Researcher: What surface of the target does this nanobody cover?

Modeller: One face of a helix, rich in small nonpolar side chains, and a neighbouring stretch bearing arginines and a tryptophan. The target is the minimal CRISPR polymerase domain-containing protein of Nocardioides marmoriginsengisoli. However plausible, the structures and binding effects here are computed, not measured.

Researcher: The target sequence is MTMPDRQGWVAIADGDEVGALLDTFATVNDLDGLVRTSRQIDSDREHLSRWFIDLGATVALTVADTVIASGGGEPPGAAQYPSFDPTWSVGVGVDIAGARAALAVAKALGRNRVIDGRRWQVD

The starting binder, numbered sequentially rather than by an antibody scheme, is QVQLVESGGGLVQAGDSLRLSCAASGRTSGFLVMGWFRQAPGKERERVASIVLSVGLTDYADSVKGRFTISRDNAKRTLYLQMNTLKPEDTAVYYCAANEEGDYEYWGQGTQVTVSS

In silico complex, binder last:
Amino acid sequence: MTMPDRQGWVAIADGDEVGALLDTFATVNDLDGLVRTSRQIDSDREHLSRWFIDLGATVALTVADTVIASGGGEPPGAAQYPSFDPTWSVGVGVDIAGARAALAVAKALGRNRVIDGRRWQVD
Amino acid sequence: QVQLVESGGGLVQAGDSLRLSCAASGRTSGFLVMGWFRQAPGKERERVASIVLSVGLTDYADSVKGRFTISRDNAKRTLYLQMNTLKPEDTAVYYCAANEEGDYEYWGQGTQVTVSS
Repeated sequence: MTMPDRQGWVAIADGDEVGALLDTFATVNDLDGLVRTSRQIDSDREHLSRWFIDLGATVALTVADTVIASGGGEPPGAAQYPSFDPTWSVGVGVDIAGARAALAVAKALGRNRVIDGRRWQVD
Repeated sequence: QVQLVESGGGLVQAGDSLRLSCAASGRTSGFLVMGWFRQAPGKERERVASIVLSVGLTDYADSVKGRFTISRDNAKRTLYLQMNTLKPEDTAVYYCAANEEGDYEYWGQGTQVTVSS
């Protein structure tokens, strides 16, 4: 499957440490906290998906705490993204592989950020 | 096969400077970000500084901003941490780390830094 062209972008957004957060509730048998947090994550994912669609982007995938979107022109700047708790990290590239690498950089730099890797080369 | 080896730790006095080195060997061409972490006794390991290898973009923990500088020598595949104006609170085992696709996947064995008052 051919991914976006030279002018387009792919964004992969991922909820920060969601698994660890849910495990914390599970470890202490806090079922109310587990349900509430899981529903919040679902709601945030839907919000982010709709936000991409409202910008004119295509949402290609939504799974658990992940959203993949693509669009043409310039991707949204970091300040334009909705704020959530727990936070999310976003990697942007010219294709899925590039977006995934940028997401890895976002996580390695401390999460809660958007990294646009379209200007970067992967060695 | 990937190996990260830290060196340069030691005992110094508050206010001194120290430079840590991390030699990387093996298949390192996939590394995207390298960083320094530290862990003091009884505390969780914390990220100190990171550098994006392709573009040199750096990020620092608030507790070390302005005092520590991360840098690299691509020719020698060596990562550095220049630590200035050291404080007793900087006492820890310092680890070199690198990632390729997820969180930091590769770690060194650590080097002890002790700052006496």

How do they meet?

Modeller: Binder L32 and V33 in CDR1 and V52 in CDR2 rest on the helix around target V105. Binder R47, S50, N99 and Y104 hydrogen-bond to its backbone, while binder D59 and D103 pair with target R113 and R111. Each design is built on the best so far, the incumbent, and compared with it.

Researcher: Binder N99 in CDR3 hydrogen-bonds to the backbone of target A104. What's the predicted binding outcome of N99I?

Modeller: A large reduction, with no reliable placement of the binder. Isoleucine cannot make that bond, but shape may matter too: it branches close to the backbone and could fit poorly against the helix.

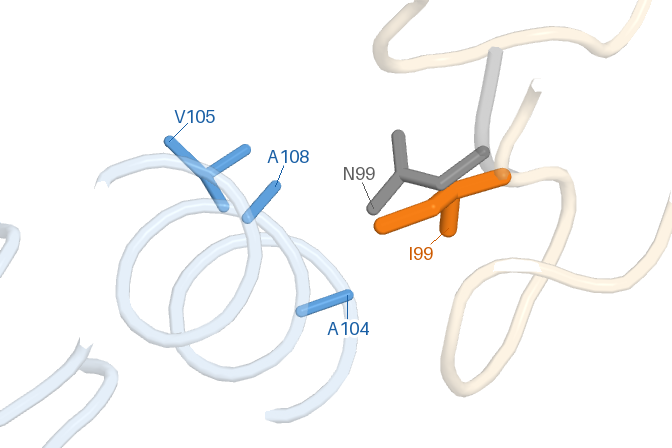
N99I near target A104, V105 and A108, with the old side chain gray, the new one orange and target residues blue. Throughout, dashed lines are the polar contacts of just the one model drawn; only those that persist from model to model count as bonds in the text.

Researcher: Besides those contacts at binder D59, N99 and D103, binder E101 grazes target A104. Predict the effect of D59L, N99Y, E101W and D103W together on complex formation.

Modeller: It is predicted to be strongly disfavoured, and no dependable pose emerges. Removing the salt bridges while crowding CDR3 with aromatics may be too much, but no single swap can be blamed.

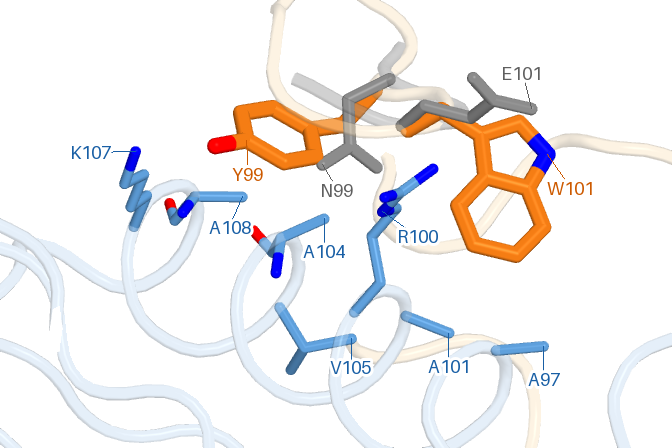
E101W and N99Y laid onto the earlier design's pose, near target A101, A104, V105 and A108.

Researcher: Binder S29 in CDR1 has no lasting target contact. True or false: S29T strengthens predicted binding.

Modeller: False; it is essentially unchanged, and the incumbent stays. Threonine makes no steady contact either, so its extra methyl probably has nothing to rest on.

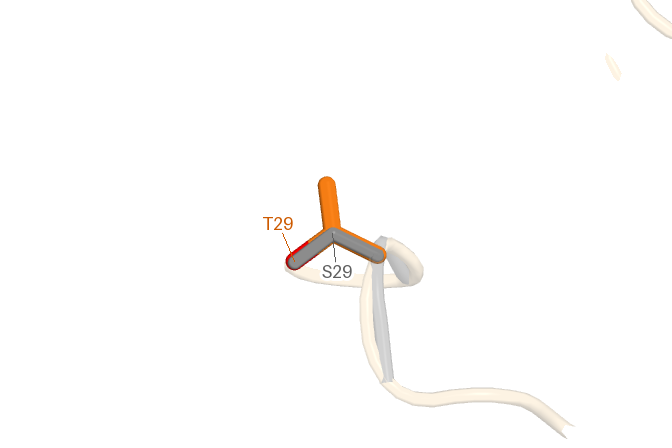
S29T, with no target residue close enough to draw.

Researcher: Binder Y104 in CDR3 lies against target A108 and hydrogen-bonds to its backbone. Is predicted binding lower or higher after Y104I?

Modeller: Much lower, with no trustworthy pose. Isoleucine is hydrophobic but has neither ring nor hydroxyl, suggesting that a greasy side chain alone is insufficient here.

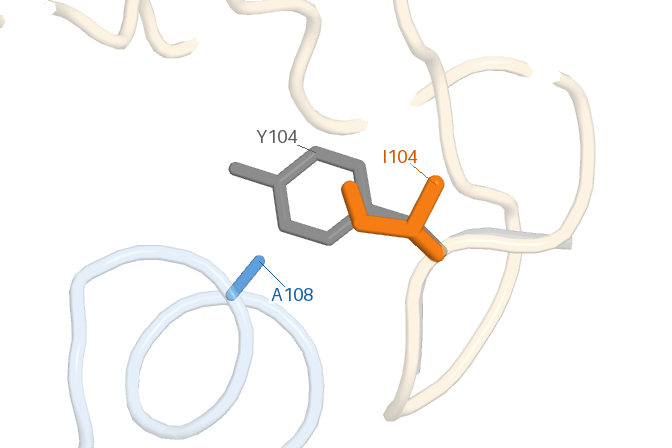
Y104I beside target A108.

Researcher: For that same tyrosine on target A108, what's the expected binding outcome of Y104E?

Modeller: A large reduction, and the binder's position becomes uncertain. Charged glutamate cannot donate a hydrogen bond as tyrosine can, and burying it against alanine is probably costly.

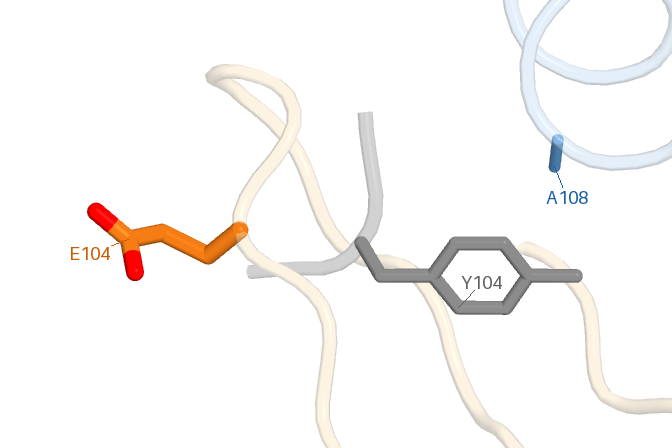
Y104E beside target A108.

Researcher: Binder L32 touches target A101 and V105, and binder S54 skims target W120. Predict how L32M and S54V affect complex formation, together with D103E and Y104H at the contacts with target R111 and A108.

Modeller: It is predicted to be heavily disfavoured. There is no reliable pose to interpret. Losing the tyrosine is a reasonable suspect, given the single swaps, but the others may contribute.

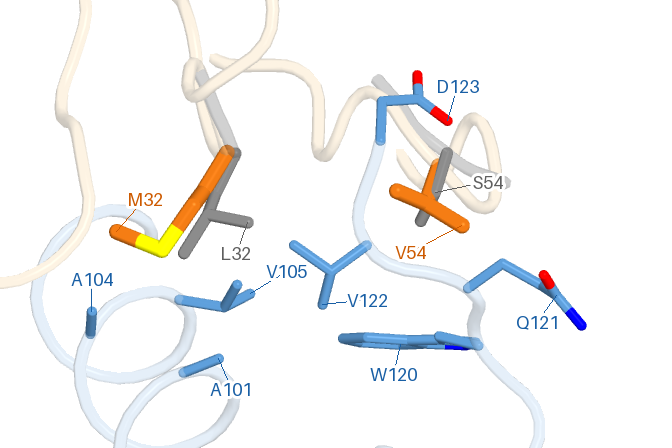
L32M and S54V laid onto the earlier design's pose, near target A101, V105 and W120.

Researcher: True or false: Y104N, replacing the ring on target A108 with an amide, strengthens predicted binding.

Modeller: False; it gets far weaker, and no clear arrangement emerges. Asparagine can donate a hydrogen bond, but is probably too short to reproduce tyrosine's reach and packing.

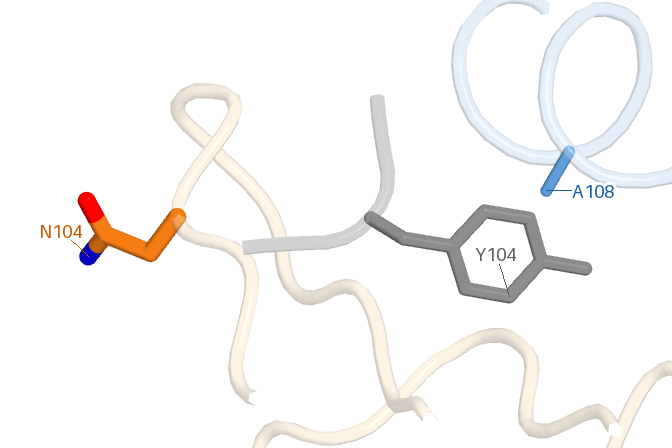
Y104N laid onto the earlier design's pose, beside target A108.

Researcher: Binder V55 in CDR2 leans on target W120. Is predicted binding lower or higher after V55D?

Modeller: Higher, so this design becomes the incumbent. D55 hydrogen-bonds to target W120, and binder S54 now settles against that residue too. Tryptophan's ring carries an NH donor, which plausibly gives aspartate a partner that valine cannot use.

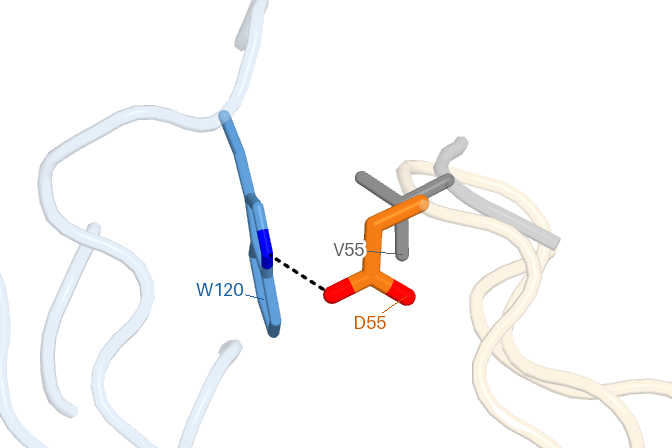
V55D beside target W120.

Researcher: In this incumbent, binder L57 only brushes target L109 and I115, as binder N99 does target A104 and A108. Binder D55 and Y104 bond to target W120 and A108. What's the predicted binding outcome of D55V, L57K, N99D and Y104W?

Modeller: A large reduction, without a credible pose. The design gives up the aspartate and the tyrosine while placing charges near nonpolar surface, and any of these could hurt.

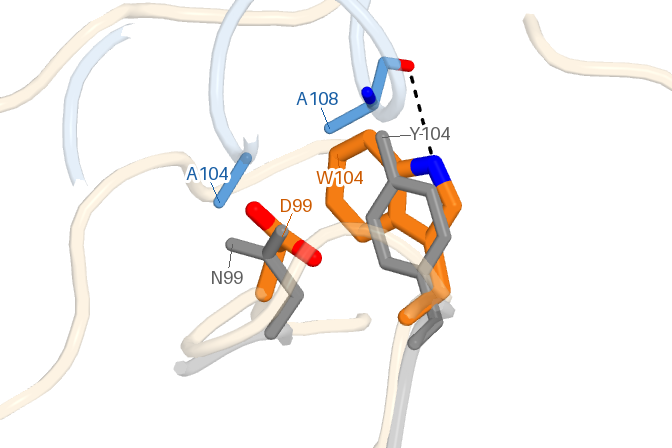
Y104W and N99D near target A104 and A108.

Researcher: Predict the effect on complex formation of D55V, L57F, E101Y and E105D. Binder D55 and L57 start with the contacts just described, binder E101 grazes target A104, and binder E105 has no steady partner.

Modeller: It is predicted to be strongly disfavoured, and the binder cannot be placed with confidence. Reverting to valine probably costs something, and the new rings may crowd the interface, but their shares cannot be separated.

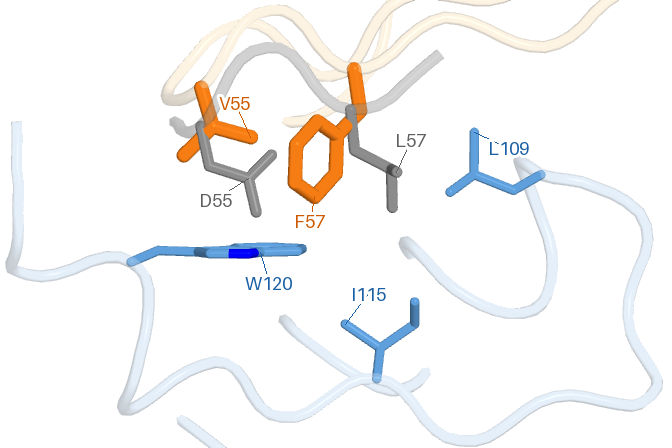
D55V and L57F near target L109, I115 and W120.

Researcher: Binder S54 and D55 both hydrogen-bond to target W120 in the incumbent, while binder L57 makes light contact and E105 none that lasts. True or false: S54A, D55V, L57E and E105D together strengthen predicted binding.

Modeller: False; it gets far weaker. A54 still rests on target W120, but V55 hardly reaches it and the hydrogen bonds vanish. E57 and D105 find no steady partner, and binder R47 loses its packing against target L109. The lost bonds and a charge near that leucine are plausible causes.

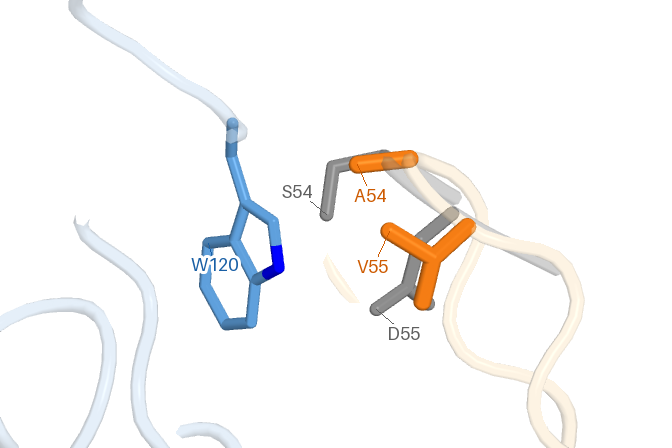
S54A and D55V beside target W120.

Researcher: Binder F31, like E105, has no regular target contact. Is predicted binding lower or higher after F31L and E105D, combined with S54A and D55T at target W120?

Modeller: Lower. T55 lies against target W120 without a hydrogen bond, A54 only skims it, and L31 and D105 stay unengaged. Lost polar contact with the tryptophan is again a likely contributor.

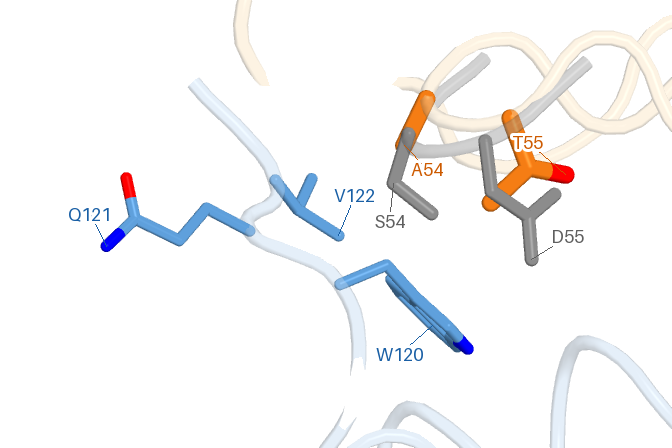
S54A and D55T near target W120, Q121 and V122.

Researcher: Binder V33 nestles against target V105 and A108. What's the expected binding outcome of V33M?

Modeller: A large reduction, leaving no convincing pose. Both residues are nonpolar, so the likely problem is length: methionine may not fit the space that valine fills.

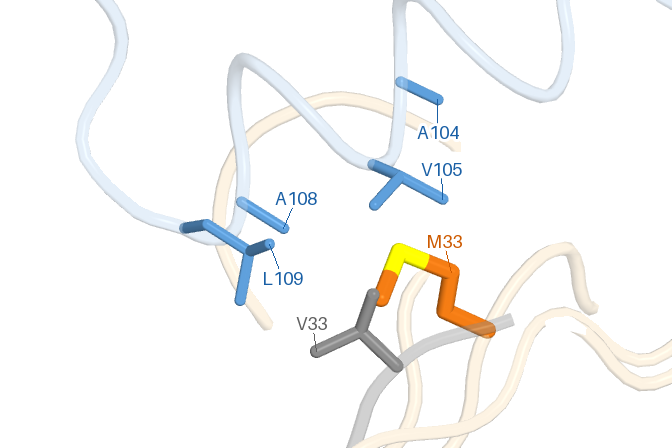
V33M near target A104, V105, A108 and L109.

Researcher: Predict how D55Y alone, replacing the aspartate bonded to target W120, affects complex formation.

Modeller: It is predicted to be disfavoured. Y55 packs against the tryptophan, but the hydrogen bond goes, as does binder S54's packing there. As with valine, packing seems a poorer offer than a short, well-placed acceptor.

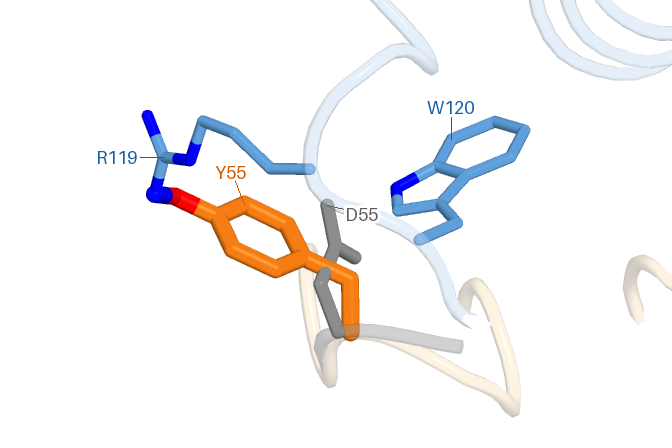
D55Y near target R119 and W120.

Researcher: Binder G102 in CDR3 lightly touches target A104, K107 and A108. True or false: G102D strengthens predicted binding.

Modeller: False; it is essentially unchanged, so the swap is not kept. D102 merely grazes target A104 and forms no salt bridge with target K107. A nearby opposite charge is apparently not enough.

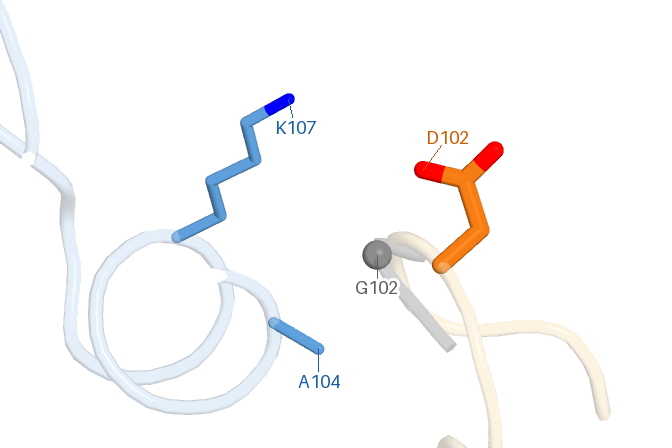
G102D near target A104 and K107.

Researcher: Binder S50 now only brushes target A108 and L109, and binder N99 target A104 and A108. Binder S54 bonds to target W120, and binder D103 pairs with target R111. Is predicted binding lower or higher after S50G, S54A, N99M and D103W?

Modeller: Higher, making this the incumbent. M99 spreads across target A104, V105 and A108, and W103 trades the salt bridge for packing on target A108. A54 keeps contact with target W120 without the bond, and binder V52 joins it there. G50 just grazes target L109, and binder L32 loses its packing on target A101.

Better nonpolar coverage of the helix probably outweighs the losses, with flexible methionine perhaps fitting where isoleucine does not. No swap is isolated, though, and S54A and D103W also appear in losing designs.

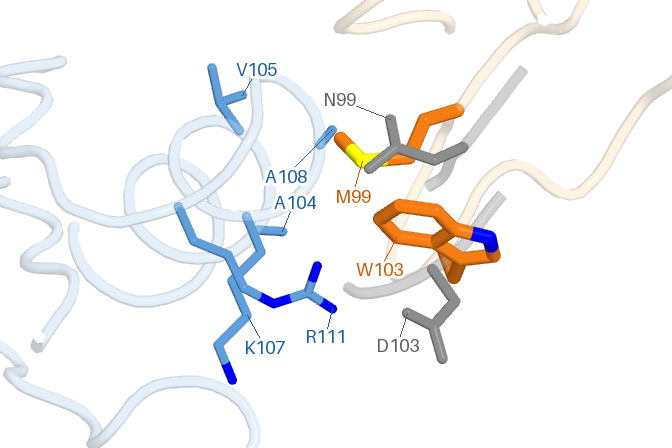
N99M and D103W near target A104, V105, A108 and R111.

Researcher: Which design is best overall?

Modeller: That one, carrying V55D plus S50G, S54A, N99M and D103W. It is predicted to bind far better than the start, with moderate confidence in the modelled interface.

Its sequence is QVQLVESGGGLVQAGDSLRLSCAASGRTSGFLVMGWFRQAPGKERERVAGIVLADGLTDYADSVKGRFTISRDNAKRTLYLQMNTLKPEDTAVYYCAAMEEGWYEYWGQGTQVTVSS

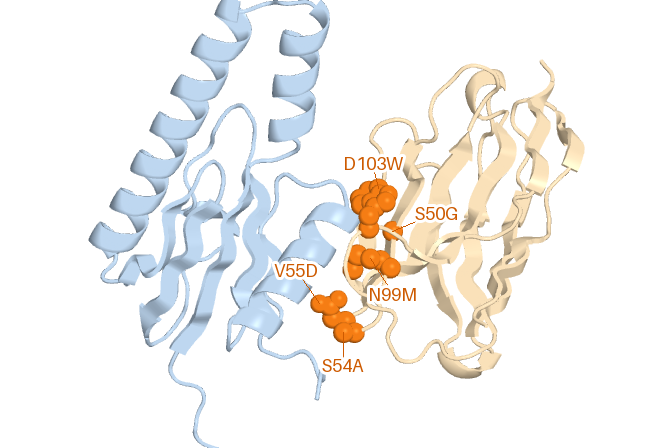
The whole final complex, target pale blue and binder pale orange, with side chains that differ from the start as orange spheres.

Researcher: So what does this target want from a binder?

Modeller: The predictions favour closely fitted nonpolar cover for target A104, V105, A108 and L109. Binder L32, V33, V52, L57, M99 and W103 supply it, with compact valine preferred over methionine at 33. They favour tyrosine at binder 104, for both packing and a backbone bond at target A108, and aspartate at binder 55, as an acceptor for target W120. Binder R47's bond to the backbone of target L109 and binder D59's salt bridge with target R113 persist, though neither is tested alone.

They argue against replacing binder Y104, lengthening V33, putting isoleucine at 99, or exchanging D55's hydrogen bond for packing alone. Swaps that create no firm contact, such as S29T and G102D, are expected to change little.